Researcher: The target is 4a-hydroxytetrahydrobiopterin dehydratase from Flavobacteriia, possibly one domain of it.
Target sequence: MSHFLKVKDQLVAEFEFNEFNSAIRFVNQIAELAEREHHHPDIDIRYTKVTVKLSTHDAGNVATEKDYSLAEKIETLFS
Starting binder, a nanobody, with each chain numbered sequentially as shown: EVQLVESGGGLVQAGGSLRLSCVASGIILELRTMAWYRQPPGNERDWVATIGVQGTKYADSVKGRFTVSRDNAKNTLYLQMNSLEPEDTATYYCWDSVRQIWGQGTLVTVSS

Structure prediction before any mutation:
């Protein structure tokens, strides 16, 4: 969870990359993980910076156990 | 179907070296976040190293001795282990961080 912070009851992380292609590959890996977990983050890509926001929509857009679990898995993808 | 198959384990004397391999099928390893873990006898599975989209990370206990790499043409992940110590004795596992899938493991025994 080292990149994720709780902001307004959501989990938010920013990840910085050396190249655009690396940022895109990171996002594609998050997408594959999210589909398997049936739980999806908000993802914002600006060149080499990726912002990930996690919350649970049907819990009022606040972070739940699902979000914390997915955040840990996303953290393991960053290298 | 994703499958990870580790090999290269065996018995080695302290101070020796081994290279472990993990051949993947059903996924492409290029730029994919992959990891090595190990499980010492009677203990929990410990993180060893990660190779990701732009870099590598190592557990403090193996830094400077172990190197993770991959050969994209062979779709194979490697763990080069140098200066092995008896404490490195474990079953070593390849891990697909994206799919959360383990290989079968390969046993490394380091004798004193």
């Amino acid at each position: 969870m080292s990149h994720f912070l709780k902001v307004k009851d959501q989990l938010v992380a920013e990840f910085e990359f050396n190249e655009f292609n690396s940022a895109i590959r990171f996002v594609n890996q998050i997408a594959e993980l999210a589909e398997r977990e049936h739980h999806h983050p908000d993802i914002d890509i600006r060149y080499t910076k990726v912002t990930v926001k996690l919350s649970t929509h049907d819990a009022g857009n606040v972070a739940t156990e699902k979000d914390y679990s997915l955040a840990e898995k996303i953290e393991t993808l960053f290298s | 179907e994703v499958q990870l198959v580790e090999s290269g384990g065996g018995l080695v004397q302290a101070g020796g070296s081994l290279r472990l391999s993990c051949v993947a099928s059903g996924i492409i390893l290029e730029l994919r976040t992959m990891a090595w873990y190990r499980q010492p006898p009677g203990n929990e599975r410990d993180w060893v190293a990660t190779i990701g989209v732009q870099g590598t990370k190592y557990a403090d206990s193996v830094k400077g001795r172990f190197t993770v790499s991959r050969d994209n043409a062979k779709n194979t992940l490697y763990l080069q282990m140098n200066s092995l110590e008896p404490e490195d004795t474990a079953t070593y596992y390849c891990w697909d961080s994206v799919r959360q899938i383990w290989g079968q493991g390969t046993l490394v025994t380091v004798s004193s």

Modeller: Structures and binding outcomes here are all computed, the outcomes estimated from predicted interfaces; nothing has been measured.

Researcher: The first mutant pairs T33I in CDR1 with G52A in CDR2. Thr33 hydrogen-bonds the target's Gln29 and the backbone of its Leu77, while Gly52 only grazes the target's Ser79. Do these mutations weaken predicted binding?

Modeller: Yes, by a large margin, and the starting design remains the current lead. The model finds no reliable placement for the mutant. Isoleucine's side chain cannot hydrogen-bond, which probably hurts, though G52A may contribute.

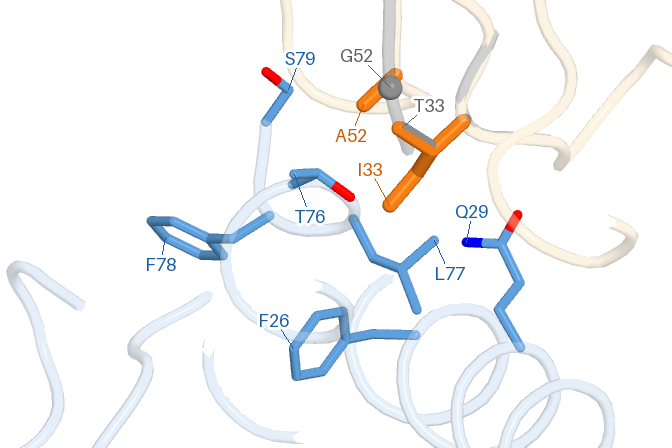
T33I and G52A (orange) over the old side chains (gray), laid onto the earlier pose, with target residues including Gln29, Leu77 and Ser79 in blue. The close-ups each come from a single predicted structure, whose polar contacts are dashed; the discussion ignores those that don't recur across predictions.

Researcher: Next, V53E in CDR2 with V98H in CDR3. Val53 sits against the target's Phe17, Ser22 and Arg25, and its backbone pairs with Ser79. Val98 contacts the target's Gln29, Glu32 and Leu77. Where does this mutant land relative to the current lead?

Modeller: Far below it, by prediction, so the lead stays. No dependable pose emerges. Both mutations put polar groups where small nonpolar ones sat, a likely but unseparated cause.

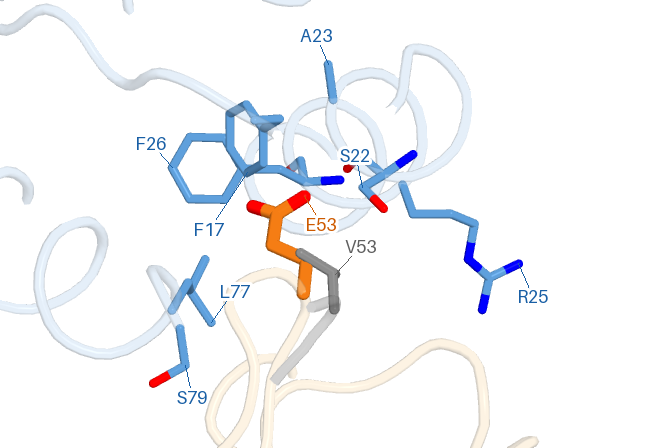
V53E laid onto the earlier pose, near the target's Phe17, Ser22, Arg25 and Ser79.

Researcher: Now V53K with V98L, at the same two positions, whose contacts are unchanged. Better, worse or tie?

Modeller: Worse, and heavily so in the predictions; the lead is unchanged. The binding pose is lost again. Lysine brings a positive charge close to the target's Arg25, so repulsion may be part of it. V98L stays nonpolar, and its share is unclear.

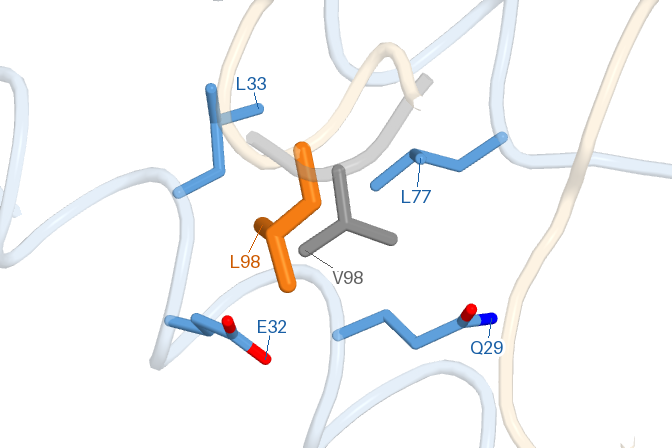
V98L laid onto the earlier pose, beside the target's Gln29, Glu32, Leu33 and Leu77.

Researcher: Take Q54T in CDR2 with R99W in CDR3. Gln54's side chain hydrogen-bonds the backbone of the target's Glu16 and Asn18 and rests on Phe17. Arg99 forms a salt bridge with the target's Glu32 but lies near the like-charged Arg36. Does the binder bind better with these mutations?

Modeller: No, much worse is expected, and the lead holds. The model cannot place this mutant with confidence. Threonine is shorter than glutamine and may not reach those backbone groups, while tryptophan gives up the charge facing Glu32. The two effects can't be separated.

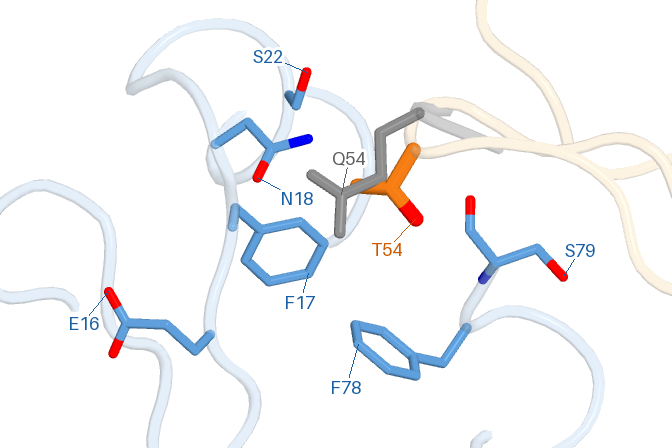
Q54T laid onto the earlier pose, near the target's Glu16, Phe17, Asn18 and Ser79.

Researcher: What about S97V with R99Q, both in CDR3? Ser97 scarcely meets the target's Thr76 and Leu77; Arg99 has the contacts just described. Are they tolerated without loss of affinity?

Modeller: Yes, predicted affinity is about the same, so the lead is kept. Val97 now rests on the target's Thr76 and Leu77, and Gln99 hydrogen-bonds Glu32 and Arg36. Elsewhere, Thr33 loses its side-chain bond to Gln29. A plausible reading is that the new contacts offset the lost salt bridge.

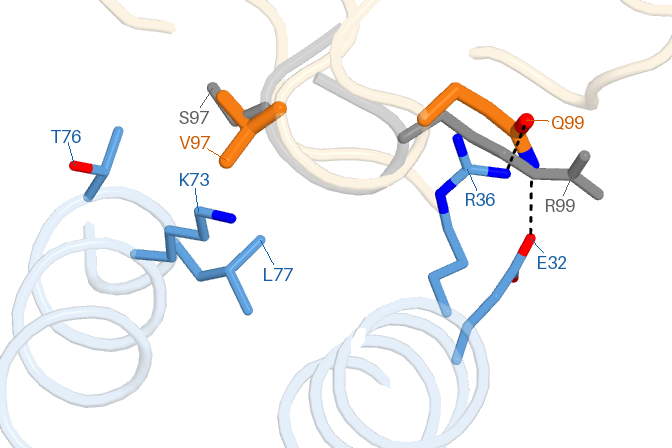
S97V and R99Q, with the target's Glu32, Arg36, Lys73, Thr76 and Leu77.

Researcher: When you have a moment, I would like to know how R32K in CDR1 with G55T in CDR2 compares with the current lead in predicted affinity. Arg32 has a salt bridge with the target's Glu32, and Gly55 pairs backbone to backbone with Ser79.

Modeller: It falls far short, and the lead stands. No convincing complex forms. Lysine keeps the positive charge, so charge alone doesn't explain the loss. Threonine adds bulk where the binder's backbone lies close to the target, which may matter more.

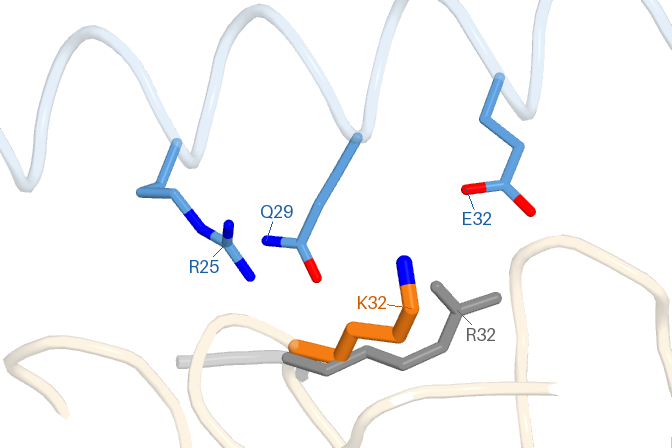
R32K laid onto the earlier pose, with the target's Arg25, Gln29 and Glu32.

Researcher: Then G55S with V98L. Gly55 still pairs with the target's Ser79, and Val98 still contacts Gln29, Glu32 and Leu77. Do they weaken predicted binding?

Modeller: Yes, severely, and the lead remains. The predicted pose falls apart. Serine is small, but it still adds a side chain where glycine has none. V98L is a mild change on paper, and the contacts don't show which mutation does the damage.

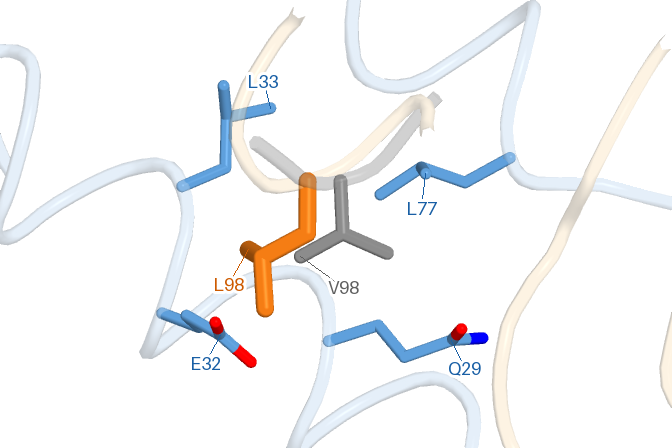
V98L, here from the mutant with G55S, laid onto the earlier pose near the target's Gln29, Glu32, Leu33 and Leu77.

Researcher: Two neighbours in CDR1 now: L31R and R32Y. Leu31 lies against the target's Arg25, and Arg32 has its salt bridge with Glu32. Where does this mutant land?

Modeller: Well below the current lead, which is retained; the model has no trusted pose for it. Arg31 would place positive charge beside the target's Arg25, and Tyr32 gives up the charge that pairs with Glu32. Either could plausibly hurt.

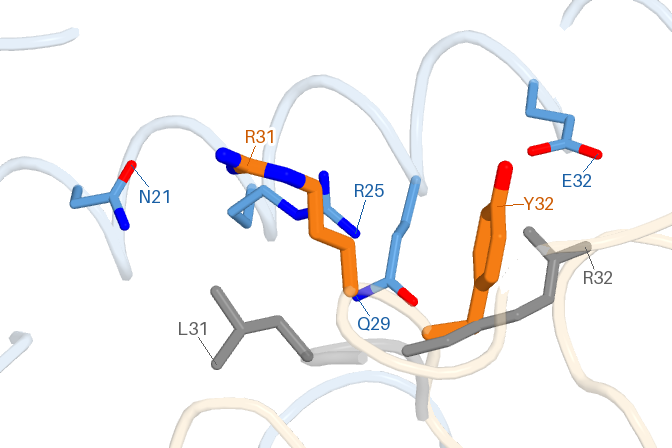
L31R and R32Y laid onto the earlier pose, with the target's Asn21, Arg25, Gln29 and Glu32.

Researcher: T33W with Q54F comes next. Thr33 hydrogen-bonds the target's Gln29 and the Leu77 backbone; Gln54 does the same with the backbone of Glu16 and Asn18. Better, worse or tie?

Modeller: Worse, again by a wide predicted margin, with no change of lead. The interface can't be modelled with confidence. Both mutations swap a modest polar side chain for a large aromatic one, so lost hydrogen bonds and excess bulk are likely reasons.

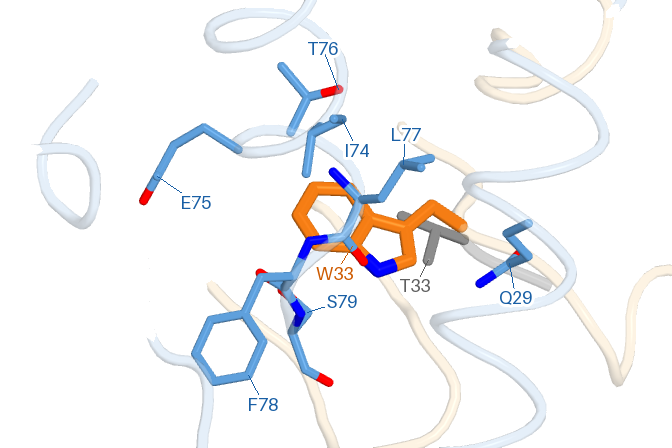
T33W laid onto the earlier pose, near the target's Gln29, Thr76, Leu77 and Phe78.

Researcher: And E30R in CDR1 with V53F in CDR2? Glu30's backbone hydrogen-bonds the target's Arg25, and Val53 sits among Phe17, Ser22 and Arg25. Does the binder bind better?

Modeller: No, far worse is predicted, and the lead carries on. A credible pose is missing. Arg30 sets like charges near each other at Arg25. Phe53 is nonpolar, as valine is, but much larger, so size may count at that position too.

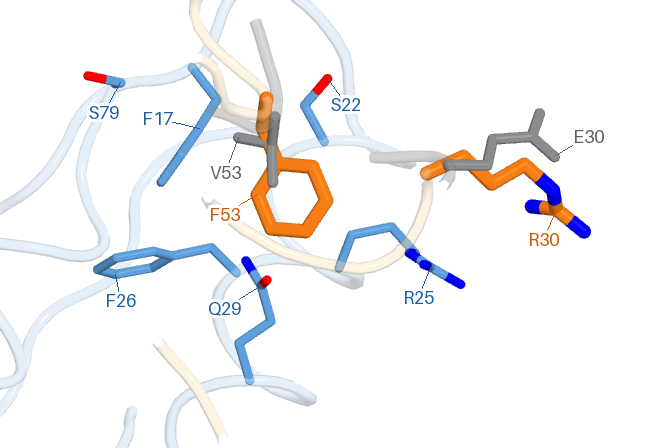
E30R and V53F laid onto the earlier pose, with the target's Phe17, Ser22, Arg25 and Phe26.

Researcher: T33N with V98I keeps one side chain polar and the other nonpolar. The old residues have the same contacts as before, with the target's Gln29 and Leu77 shared between them. Is the pair tolerated?

Modeller: No, predicted affinity drops sharply, and the lead is unchanged. The mutant has no stable predicted placement. Since both changes preserve general character, the contacts don't explain the result; a close fit may be needed at one or both positions.

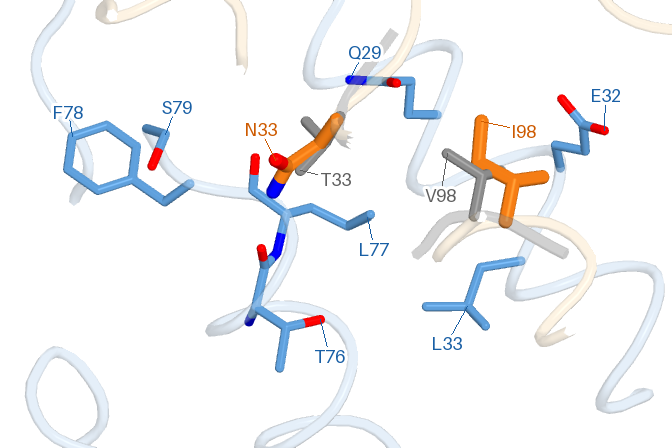
T33N and V98I laid onto the earlier pose, with the target's Gln29, Glu32, Leu33 and Leu77.

Researcher: When convenient, how does G52F in CDR2 with S97L in CDR3 compare with the current lead? Gly52 and Ser97 both sit at the edge, the first near the target's Ser79, the second near Thr76 and Leu77.

Modeller: It is predicted to outperform the lead and replaces it. Phe52 covers the target's Thr76, Phe78 and Ser79. Leu97 rests on Leu77, and its backbone hydrogen-bonds Arg36. Some bonds elsewhere are lost, including Thr33's side-chain bond to Gln29. Added nonpolar contact probably outweighs them, with credit shared.

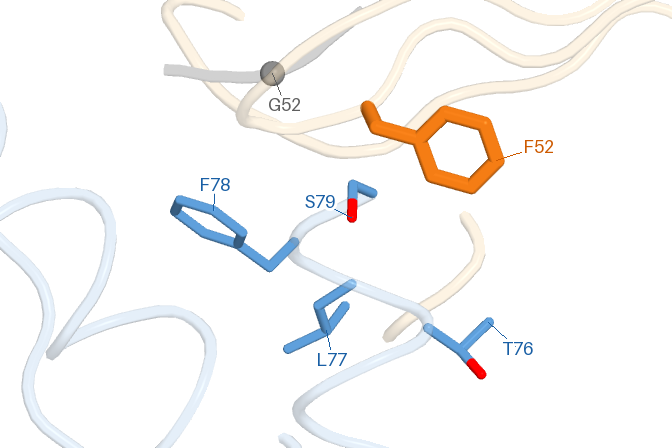
G52F, with the target's Thr76, Leu77, Phe78 and Ser79.

Researcher: From that new lead, I28V in CDR1 with F52K. Ile28 touches the target's Arg25, and Phe52 covers Thr76, Phe78 and Ser79. Do they weaken predicted binding?

Modeller: Yes, greatly, so the lead with Phe52 and Leu97 stays. Confidence in the pose disappears. Lysine trades an aromatic ring for a flexible charged chain beside the target's Phe78, the likelier problem, although I28V isn't tested alone.

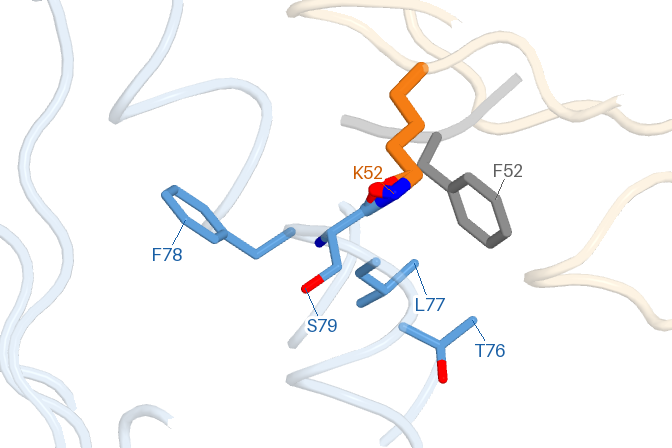
F52K, with the target's Thr76, Leu77, Phe78 and Ser79.

Researcher: Now L31Y with F52Y. Leu31 rests on the target's Ser22 and Arg25, and its backbone hydrogen-bonds Gln29. Phe52 is as before. Where does this mutant land?

Modeller: Above the current lead, by prediction, and it takes over. Tyr31 keeps those contacts, adds Asn21 and hydrogen-bonds Glu19. Tyr52 stays against Phe78 and Ser79 and now meets Leu77. Gln100 also gains a hydrogen bond to the target's Arg36. Tyrosine offers both a ring and a polar hydroxyl, which seems to suit this mixed surface.

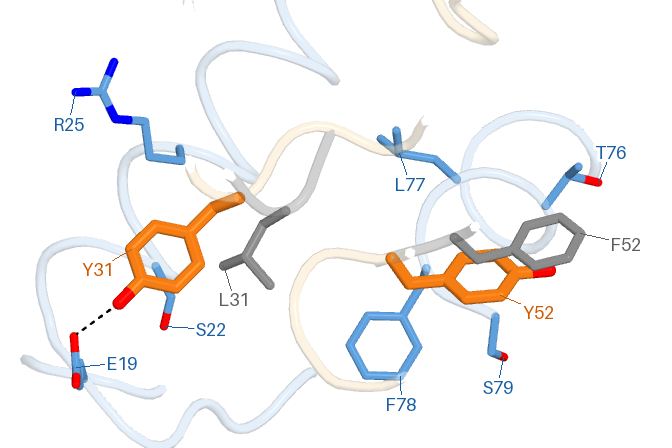
L31Y and F52Y, with the target's Glu19, Ser22, Arg25, Leu77 and Phe78.

Researcher: On this lead, K57T in CDR2 with L97M in CDR3. Lys57 merely skims the target's Ser79, while Leu97 sits on Thr76 and Leu77. Better, worse or tie?

Modeller: Worse, by a large predicted margin; the lead with Tyr31 and Tyr52 stays. No trustworthy pose remains. Methionine is nonpolar like leucine, and Lys57 has little contact to lose, so the contacts leave this unexplained.

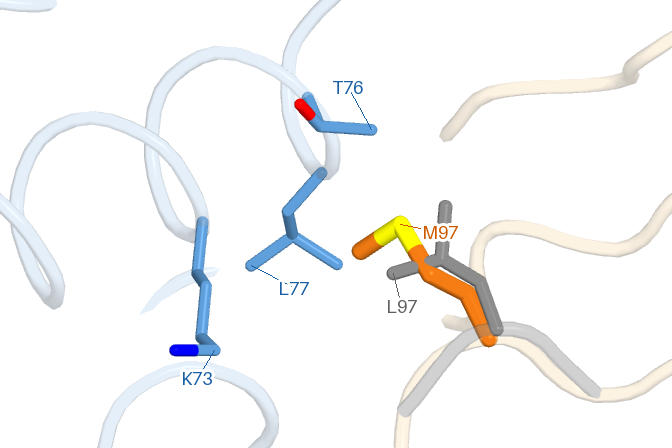
L97M laid onto the earlier pose, with the target's Lys73, Thr76 and Leu77.

Researcher: V98T with R99P, both in CDR3. Val98 contacts the target's Gln29, Glu32 and Leu33, and its backbone hydrogen-bonds Arg36. Arg99 has the salt bridge with Glu32. Does the binder bind better?

Modeller: No, the prediction is much worse, and the lead holds. The modelled complex is no longer reliable. Losing the salt bridge can't be the whole story, since R99Q did that within a mutant that tied. Proline also stiffens the backbone, which may disturb the loop.

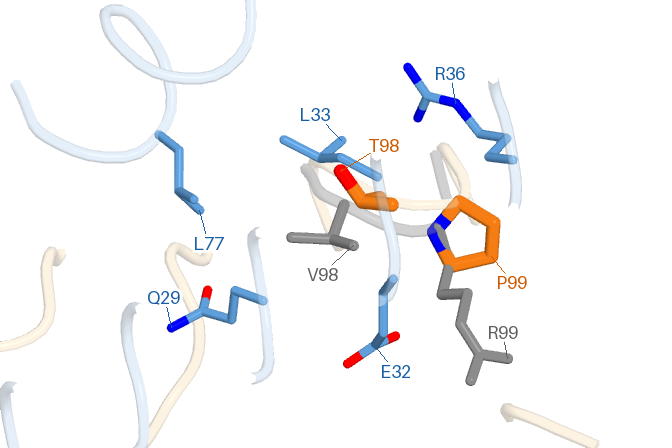
V98T and R99P laid onto the earlier pose, with the target's Gln29, Glu32, Leu33 and Arg36.

Researcher: E30K in CDR1 with L97D in CDR3. Glu30 now has a salt bridge with the target's Arg25, and Leu97 rests on Thr76 and Leu77. Are these tolerated without loss of affinity?

Modeller: No, a large loss is predicted, and the lead is kept. The pose can't be trusted. Lys30 would face Arg25 with like charge, and Asp97 puts a charge against nonpolar Leu77. Both plausibly hurt.

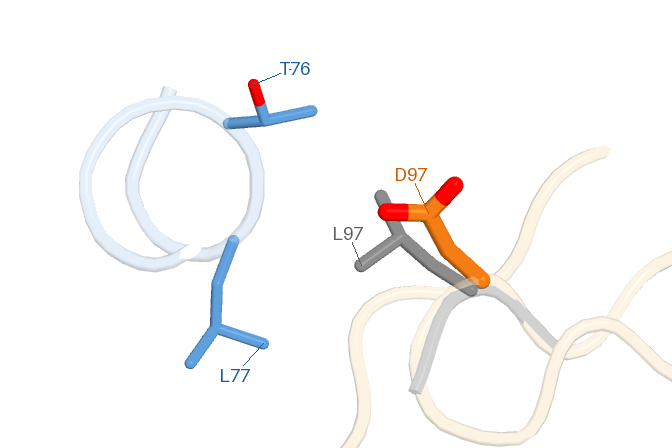
L97D laid onto the earlier pose, with the target's Thr76 and Leu77.

Researcher: Which design finishes best, and what does this target want from a binder?

Modeller: The best is the start plus L31Y, G52Y and S97L, predicted to bind far better than the start.
Final binder: EVQLVESGGGLVQAGGSLRLSCVASGIILEYRTMAWYRQPPGNERDWVATIYVQGTKYADSVKGRFTVSRDNAKNTLYLQMNSLEPEDTATYYCWDLVRQIWGQGTLVTVSS

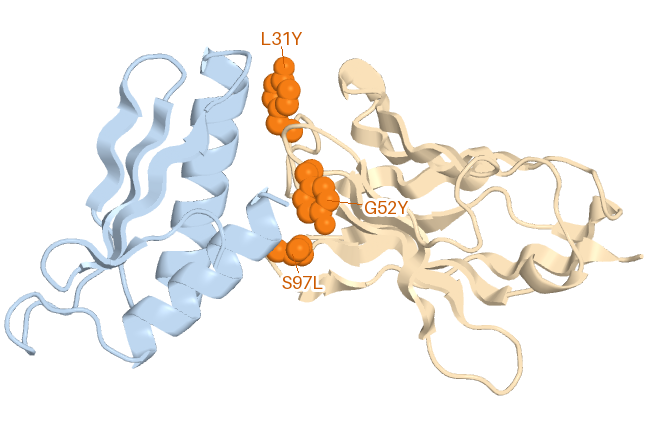
The whole final complex, with the target pale blue, the binder pale orange and the changed side chains as orange spheres.

Modeller: Every mutant carries two mutations, so these lessons are what the predictions favor, not proof for single residues. At position 52, an aromatic side chain suits the patch around the target's Leu77, Phe78 and Ser79; alanine and lysine appear only in failures. At 97, leucine fits beside Thr76 and Leu77; valine comes in a tie, methionine and aspartate in losses. At 31, tyrosine works near Glu19 and Arg25, where arginine fares badly.

The predictions favor leaving several positions alone: Glu30 opposite Arg25, Arg32 opposite Glu32, Thr33 and Gln54 for their hydrogen bonds to the target's backbone, compact Val53 and Val98, and Gly55 beside Ser79. Every replacement tried there sits in a losing mutant, even mild ones such as V98L. Arg99 pairs with Glu32, yet glutamine may serve; tryptophan and proline look risky. Above all, avoid positive charge near Arg25, charge against the Leu77 and Phe78 patch, and added bulk where the binder's backbone runs close to the target.